Changing a minibinder against a Ktedonobacter protein

The starting design is an 80-residue minibinder that pairs two of its strands with strands of its target, a 3-keto-disaccharide hydrolase domain-containing protein from Ktedonobacter sp.

Starting design: RRRYRLRFRLRRRGGRYRFRFRLRFGDLLERFDLDVDPERNRLRVFEAILRGSAPVAAEVWFDHSAAGQLDPDELVVVVE

Target: MNTNFSDFTYQVTMQIARGDFAGITFRGDDANSRYYSYIFAQDGSYILFLYTSGTHPKTLKSGTASQFNTSSGQSNDIGVVARGSSISLYANKQEIATVTDSTFSSGQIGTIVYNTGNAVEAVYSNLKVWTF

Structure prediction before any mutation:
């Protein structure tokens, strides 16, 4: 089974039932904490982080996505299209932003939640990945 | 009571799933791997009692995906 992806679309249906941030990870080497993470808060704010060697990621992009449904208990589709150094961020099938970063070219995919002092619960369904 | 809970429902057929969990407690990283055979268990709850304080972040990584075939029906991640 091949879990290494270079150019791909990765999408998921996500509900943040409790807590601050949850999202997805991609082009990752989890053993060395080298990966991108694309996360949302319940208010529609988002962050694209770059982890290279520790617990202090670099923020590649952040903002508030009006495309994200902020109603309590609602699910949202979130997704990433990665092609070469181009990383395009999506919410509910609409592009939010595109970022250029060449730090990682391939790796594994996953999910992530952050505990900021309150319990976190995130529900994921319809996880799909396609390569180019 | 502090718990890390992962609940998933898997497609009935499609090989084995492997989940790699990474829990970060400041500078400490806890690692767990779980292999699941969907022919035996389509609905599974994994629960671990956490050491001391809750982790600041919890990651789940997928070893067992092919393009268009990584599709658990539901994955619930809880950190309490």
């Amino acid at each position: 089974m091949n879990t290494n992806f270079s150019d791909f679309t990765y999408q998921v249906t996500m509900q943040i039932a409790r807590g601050d941030f949850a999202g997805i990870t991609f082009r990752g080497d989890d053993a060395n904490s080298r990966y991108y993470s694309y996360i949302f808060a319940q208010d529609g704010s988002y962050i694209l982080f770059l982890y290279t060697s520790g617990t202090h990621p670099k923020t590649l992009k952040s903002g508030t996505a009006s495309q994200f449904n902020t109603s309590s208990g609602q699910s949202n589709d979130i997704g990433v299209v990665a092609r070469g150094s181009s990383i395009s961020l999506y919410a509910n099938k609409q592009e939010i932003a595109t970022v250029t970063d060449s730090t990682f070219s391939s790796g594994q995919i996953g999910t992530i939640v952050y505990n900021t002092g309150n319990a976190v619960e995130a529900v994921y369904s319809n996880l799909k990945v396609w390569t180019f | 009571r502090r718990r890390y809970r992962l609940r998933f429902r898997l497609r009935r057929r499609g090989g084995r799933y492997r989940f790699r969990f990474r829990l970060r407690f400041g500078d400490l990283l806890e690692r767990f791997d779980l292999d699941v055979d969907p022919e035996r268990n389509r609905l599974r709850v994994f629960e671990a009692i956490l050491r001391g304080s809750a982790p600041v972040a919890a990651e789940v990584w997928f070893d067992h995906s092919a393009a268009g075939q990584l599709d658990p029906d539901e994955l619930v991640v809880v950190v309490e």

Binder residues 56–62 run along target residues 109–115, and binder residues 75–79 along target residues 120–124. All structures and outcomes here are computed predictions, and real binding may differ. Each step is compared with the parent, the best design so far, and is kept only if it improves on it. Residues are the binder's unless marked as the target's.

1. Is Arg24Ser+Val78Tyr a gain or a loss for binding? A predicted loss. In the parent, Arg24 hydrogen-bonds to target Ser33 and Val78 rests against target Glu121. The variant cannot be placed reliably, so the cause stays open.

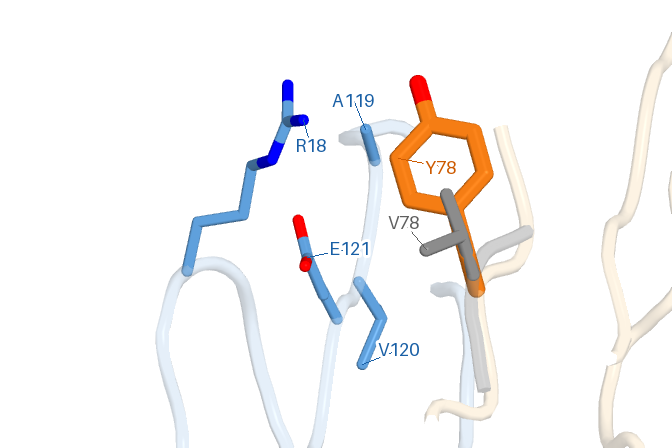
Val78Tyr, old side chain gray and new orange, with target Arg18, Ala119, Val120 and Glu121 in blue. Dashes in these pictures mark polar contacts in a single prediction; the text counts only contacts that most of the models share.

2. Does Ala58Gly+Phe62Glu reduce binding? Yes, predicted binding falls sharply, and no dependable pose emerges. The parent's Phe62 sits against target Ile109, Gly110, Thr111 and Leu127, a largely nonpolar patch that probably suits a carboxylate poorly. Glycine may also loosen the strand where Ala58 pairs with target Val113.

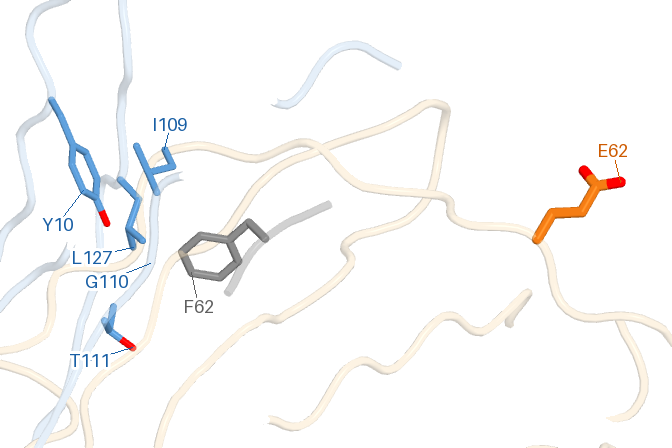
Phe62Glu laid onto the parent's pose, with target Ile109, Thr111 and Leu127.

3. What does Pro55Val+Asp73Thr do to binding? It is expected to weaken. Pro55 only grazes target Asn115, as Asp73 does target Tyr124 and Ser125. With the variant's placement uncertain, these contacts explain little.

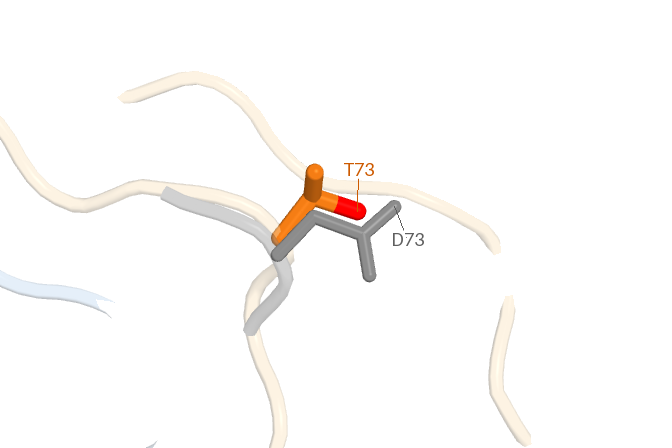
Asp73Thr, with no target residue near enough to draw.

4. Is Glu59Gln+Pro72Ile an upgrade or a downgrade? A large predicted upgrade, and the new parent. Gln59 keeps glutamate's hydrogen bond to target Tyr35 and its contact with target Ile112. Pro72 has no steady partner, whereas Ile72 lies against target Leu127 and bonds to its backbone. Proline lacks a backbone NH, so replacing it plausibly extends the strand pairing, though neither change is tested alone.

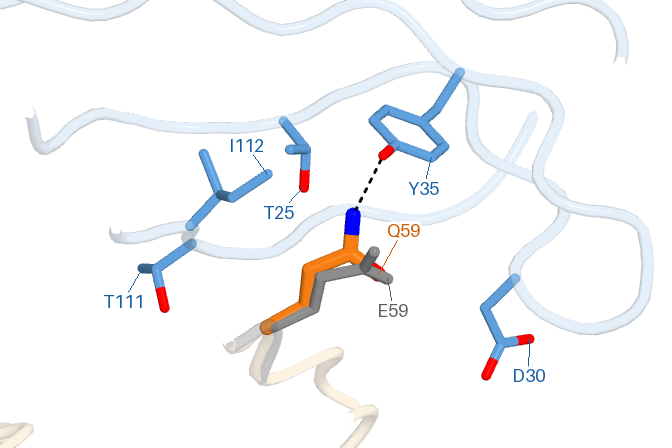
Glu59Gln with target Asp30, Tyr35 and Ile112.

5. Does binding gain or lose from Ala54Gly+Ser65Ala? It is predicted to lose. Position 54 gives up a glancing contact with target Asn115, and position 65 moves from target Met1 to target Phe5, which Leu70 stops touching. That rearrangement may be the cost.

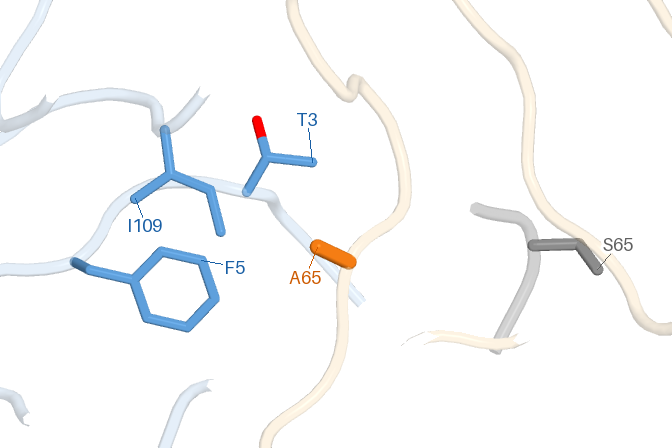
Ser65Ala, the parent laid onto the new pose, with target Thr3, Phe5 and Ile109.

6. Does Leu70Gln+Glu80Trp reduce binding? Yes, greatly, in the prediction. Leu70 nestles among target Phe5, Ile109 and Val129, bonding to the valine's backbone, while polar Gln70 lies only against target Leu127. Trp80 still meets target Ala119 but forfeits a salt bridge to target Arg18. Either loss could matter.

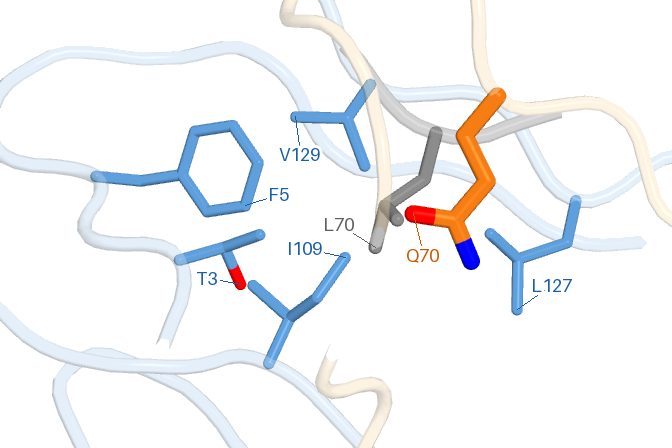
Leu70Gln with target Phe5, Ile109, Leu127 and Val129.

7. What consequence does Gln59Phe+Leu70Gln have? Modelled binding becomes much weaker. Phe59 stays against target Tyr35 and Ile112 but cannot supply glutamine's hydrogen bond. Gln70 again leaves leucine's hydrophobic site, suggesting that an amide fits poorly there.

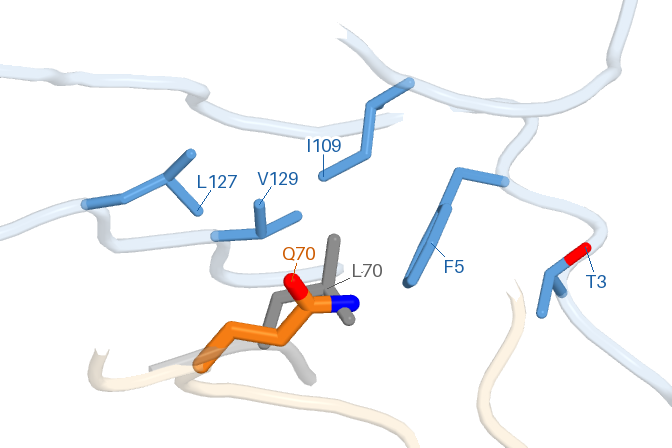
Leu70Gln beside target Phe5, Ile109, Leu127 and Val129.

8. Is Tyr4Phe+Ser65Ala an upgrade or a downgrade? A computed upgrade, and both changes are kept. Neither residue at 4 touches the target steadily, and Ala65 eases away from target Met1. Nearby Asp63 gains a hydrogen bond to the backbone of target Asn2, which may help. Ser65Ala also appears in step 5, so the accompanying change seems to matter.

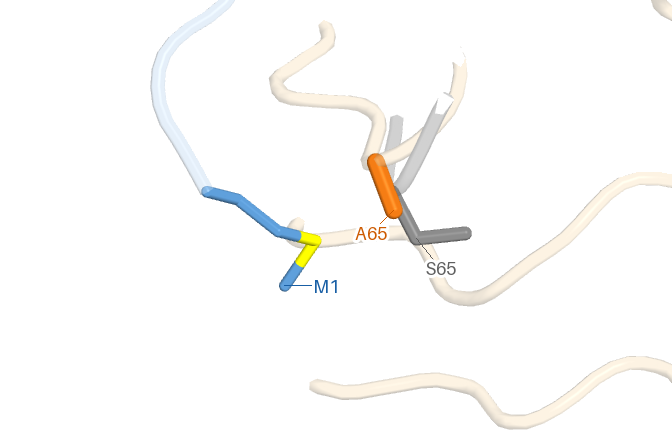
Ser65Ala with target Met1.

9. Is Tyr17Asn+Arg18Ala+Asp71Leu a gain or a loss? A heavy predicted loss. Binder positions 17 and 18 surrender only faint contacts with target Met1, and Leu71 still meets target Lys128. The damage may be indirect, since hydrogen bonds vanish from Arg20 to target Gln108 and from Asp63 to the backbone of target Thr3.

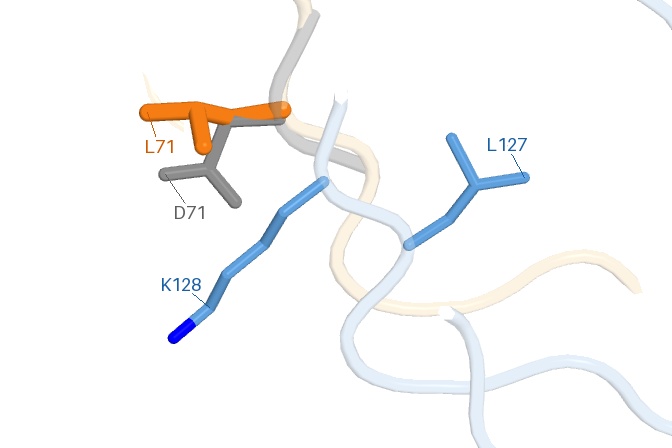
Asp71Leu with target Leu127 and Lys128.

10. Does Arg51Ser+Ala54Gly+Val60Ala reduce binding? No, predicted binding increases, and this becomes the parent. Ser51 and Gly54 have no stable target contact, while Ala60 preserves the backbone bond to target Thr111. Val56 and Val79 gain contacts with target Asn115, a possible benefit that cannot be assigned to one change.

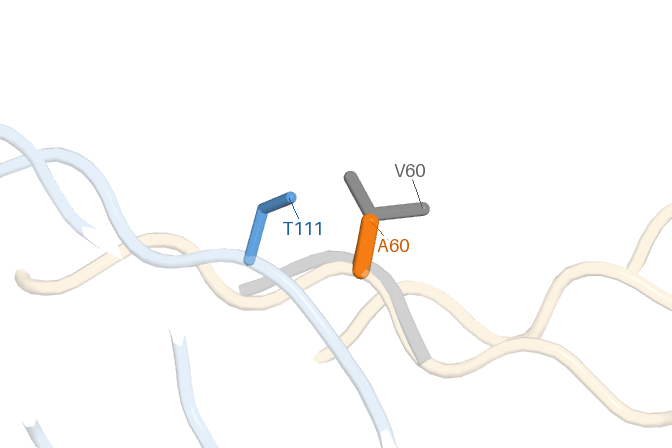
Val60Ala with target Thr111.

11. How does Phe62Ala+Ala65Gln affect binding? It is computed to be far weaker. Ala62 retains the backbone bond to target Ile109 but loses the ring's packing against target residues 109–111 and Leu127. Gln65 merely brushes target Asn2. Together with step 2, this suggests that the patch needs a bulky nonpolar side chain.

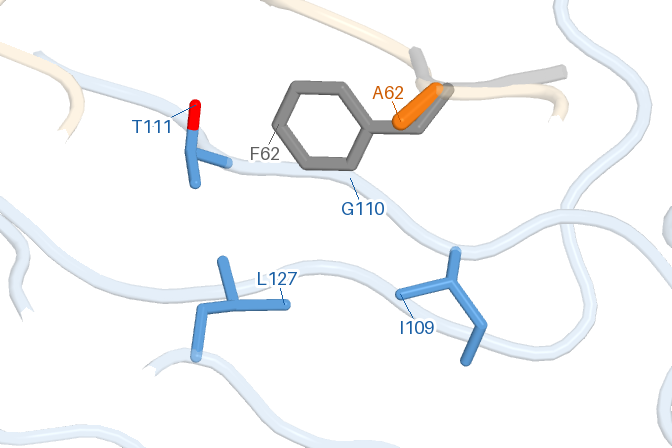
Phe62Ala with target Ile109, Gly110, Thr111 and Leu127.

12. Is Ile72Val+Val79Glu an upgrade or a downgrade? A steep predicted downgrade. Val72 lacks isoleucine's backbone bonds to target Asn126 and Leu127. Glu79 hydrogen-bonds to target Asn115 and still pairs with target Val120, but no longer packs against that valine. The strand's hold probably suffers at both places.

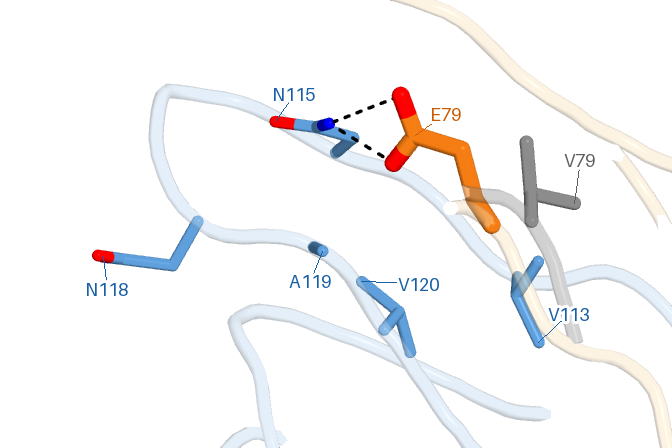
Val79Glu with target Asn115, Ala119 and Val120.

13. Does Asp71Trp+Glu80Tyr bring a gain or a loss? A large loss is predicted. Trp71 lies against target Lys128 as aspartate does, but neutral Tyr80 cannot form the salt bridge to target Arg18. Removing acids beside two basic target residues is a plausible cause.

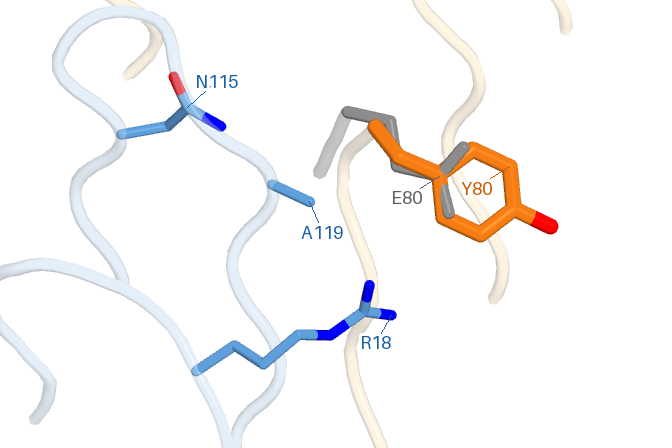
Glu80Tyr with target Arg18, Asn115 and Ala119.

14. Does Glu74Asn+Leu75Met+Glu80Ala reduce binding? Yes, expected binding drops substantially. Asn74 gains a backbone bond to target Tyr124, and Met75 adds contact with target Thr111. Ala80, however, loses the salt bridge to target Arg18, which may outweigh both additions.

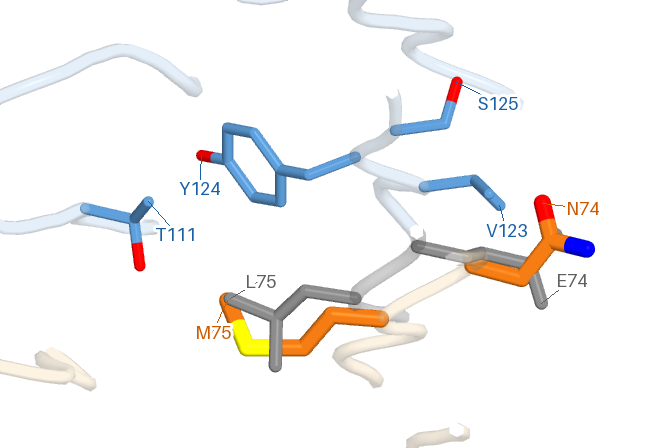
Glu74Asn+Leu75Met with target Thr111, Val123, Tyr124 and Ser125.

15. What consequence does Ala60Ile+Ala65Gly have? Predicted binding is about unchanged, so the parent stays. Ile60 bonds to the backbone of target Thr111 just as alanine and valine do, suggesting that size matters little here. Position 65 still only skims target Met1.

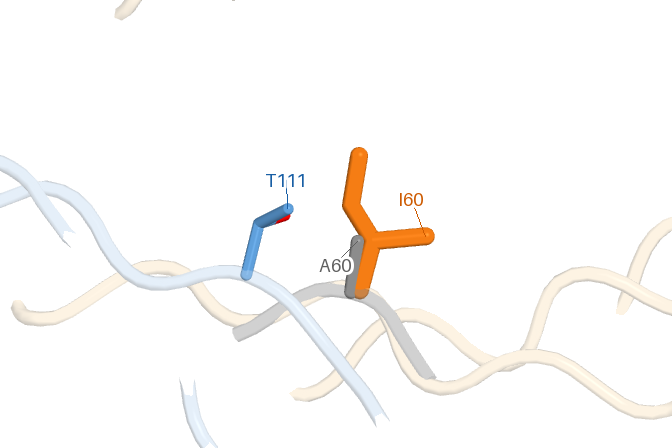
Ala60Ile with target Thr111.

16. Is Arg20Asn+Arg24Leu an upgrade or a downgrade? A modelled downgrade. Leu24 loses arginine's hydrogen bond to target Ser33 and its packing against target Gly54 and Thr55. Asn20 removes a positive charge near target Asp30. Long polar side chains may suit this region better.

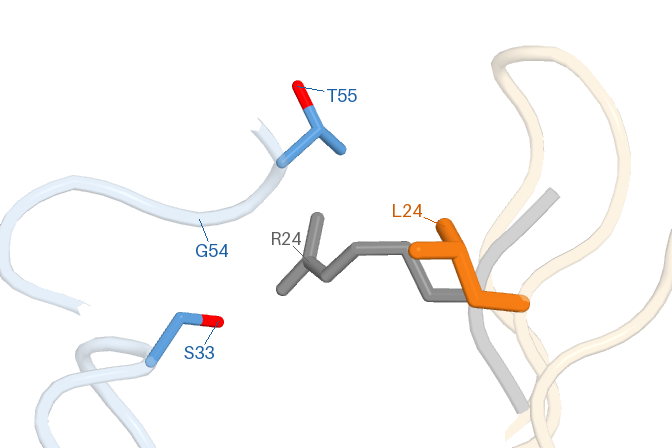
Arg24Leu with target Ser33, Gly54 and Thr55.

17. Is Ala58Lys+Ala60Asn a gain or a loss? A major predicted loss, with no trustworthy pose. The parent's alanines pair with the backbone of target Val113 and Thr111. Since isoleucine is tolerated at 60, added polarity or lysine's length at 58 may disrupt this pairing.

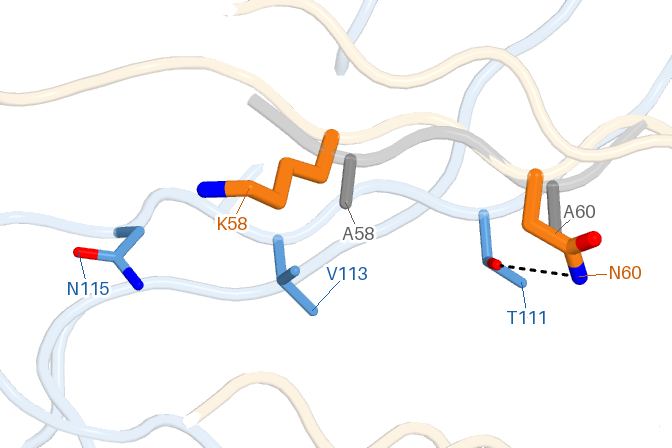
Ala58Lys+Ala60Asn with target Thr111, Val113 and Asn115.

18. Does Gln59Met+Asp73Gly reduce binding? Yes, computed binding is much weaker. Like phenylalanine in step 7, Met59 touches target Tyr35 and Ile112 without the hydrogen bond. Flexible Gly73 loses a backbone bond to target Asn126, so either change could be responsible.

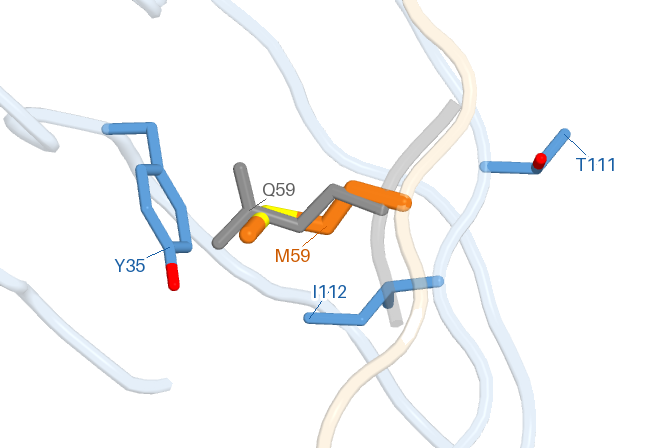
Gln59Met with target Tyr35, Thr111 and Ile112.

The best design comes from step 10 and is predicted to bind far better than the start. It carries Tyr4Phe+Arg51Ser+Ala54Gly+Glu59Gln+Val60Ala+Ser65Ala+Pro72Ile.

Final design: RRRFRLRFRLRRRGGRYRFRFRLRFGDLLERFDLDVDPERNRLRVFEAILSGSGPVAAQAWFDHAAAGQLDIDELVVVVE

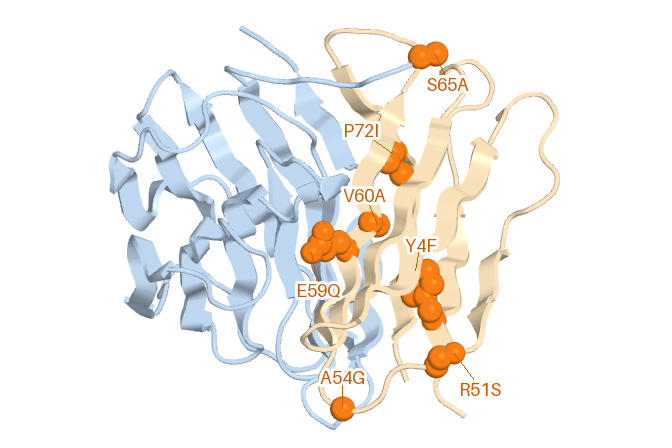
The final complex, target pale blue and binder pale orange, with side chains that differ from the start as orange spheres.

The predictions favor continuous backbone pairing along binder residues 56–62 and 70–79. Because every step combines changes, the preferences at single positions are inferences. Hydrophobic side chains appear to anchor the strands: Phe62, Leu70 and Ile72 cover the patch around target Phe5, Ile109, Leu127 and Val129, and Val79 meets target Val120. Trp61 also packs broadly, though it is never varied.

The favored polar contacts are Gln59 with target Tyr35, Arg24 with target Ser33, and Glu80 with target Arg18. Alanine suits 58, and either alanine or isoleucine suits 60. The predictions argue against polar residues at the hydrophobic anchors, shrinking Phe62, nonpolar replacements at 59, removing the acid at 80, and proline or glycine within the pairing strands.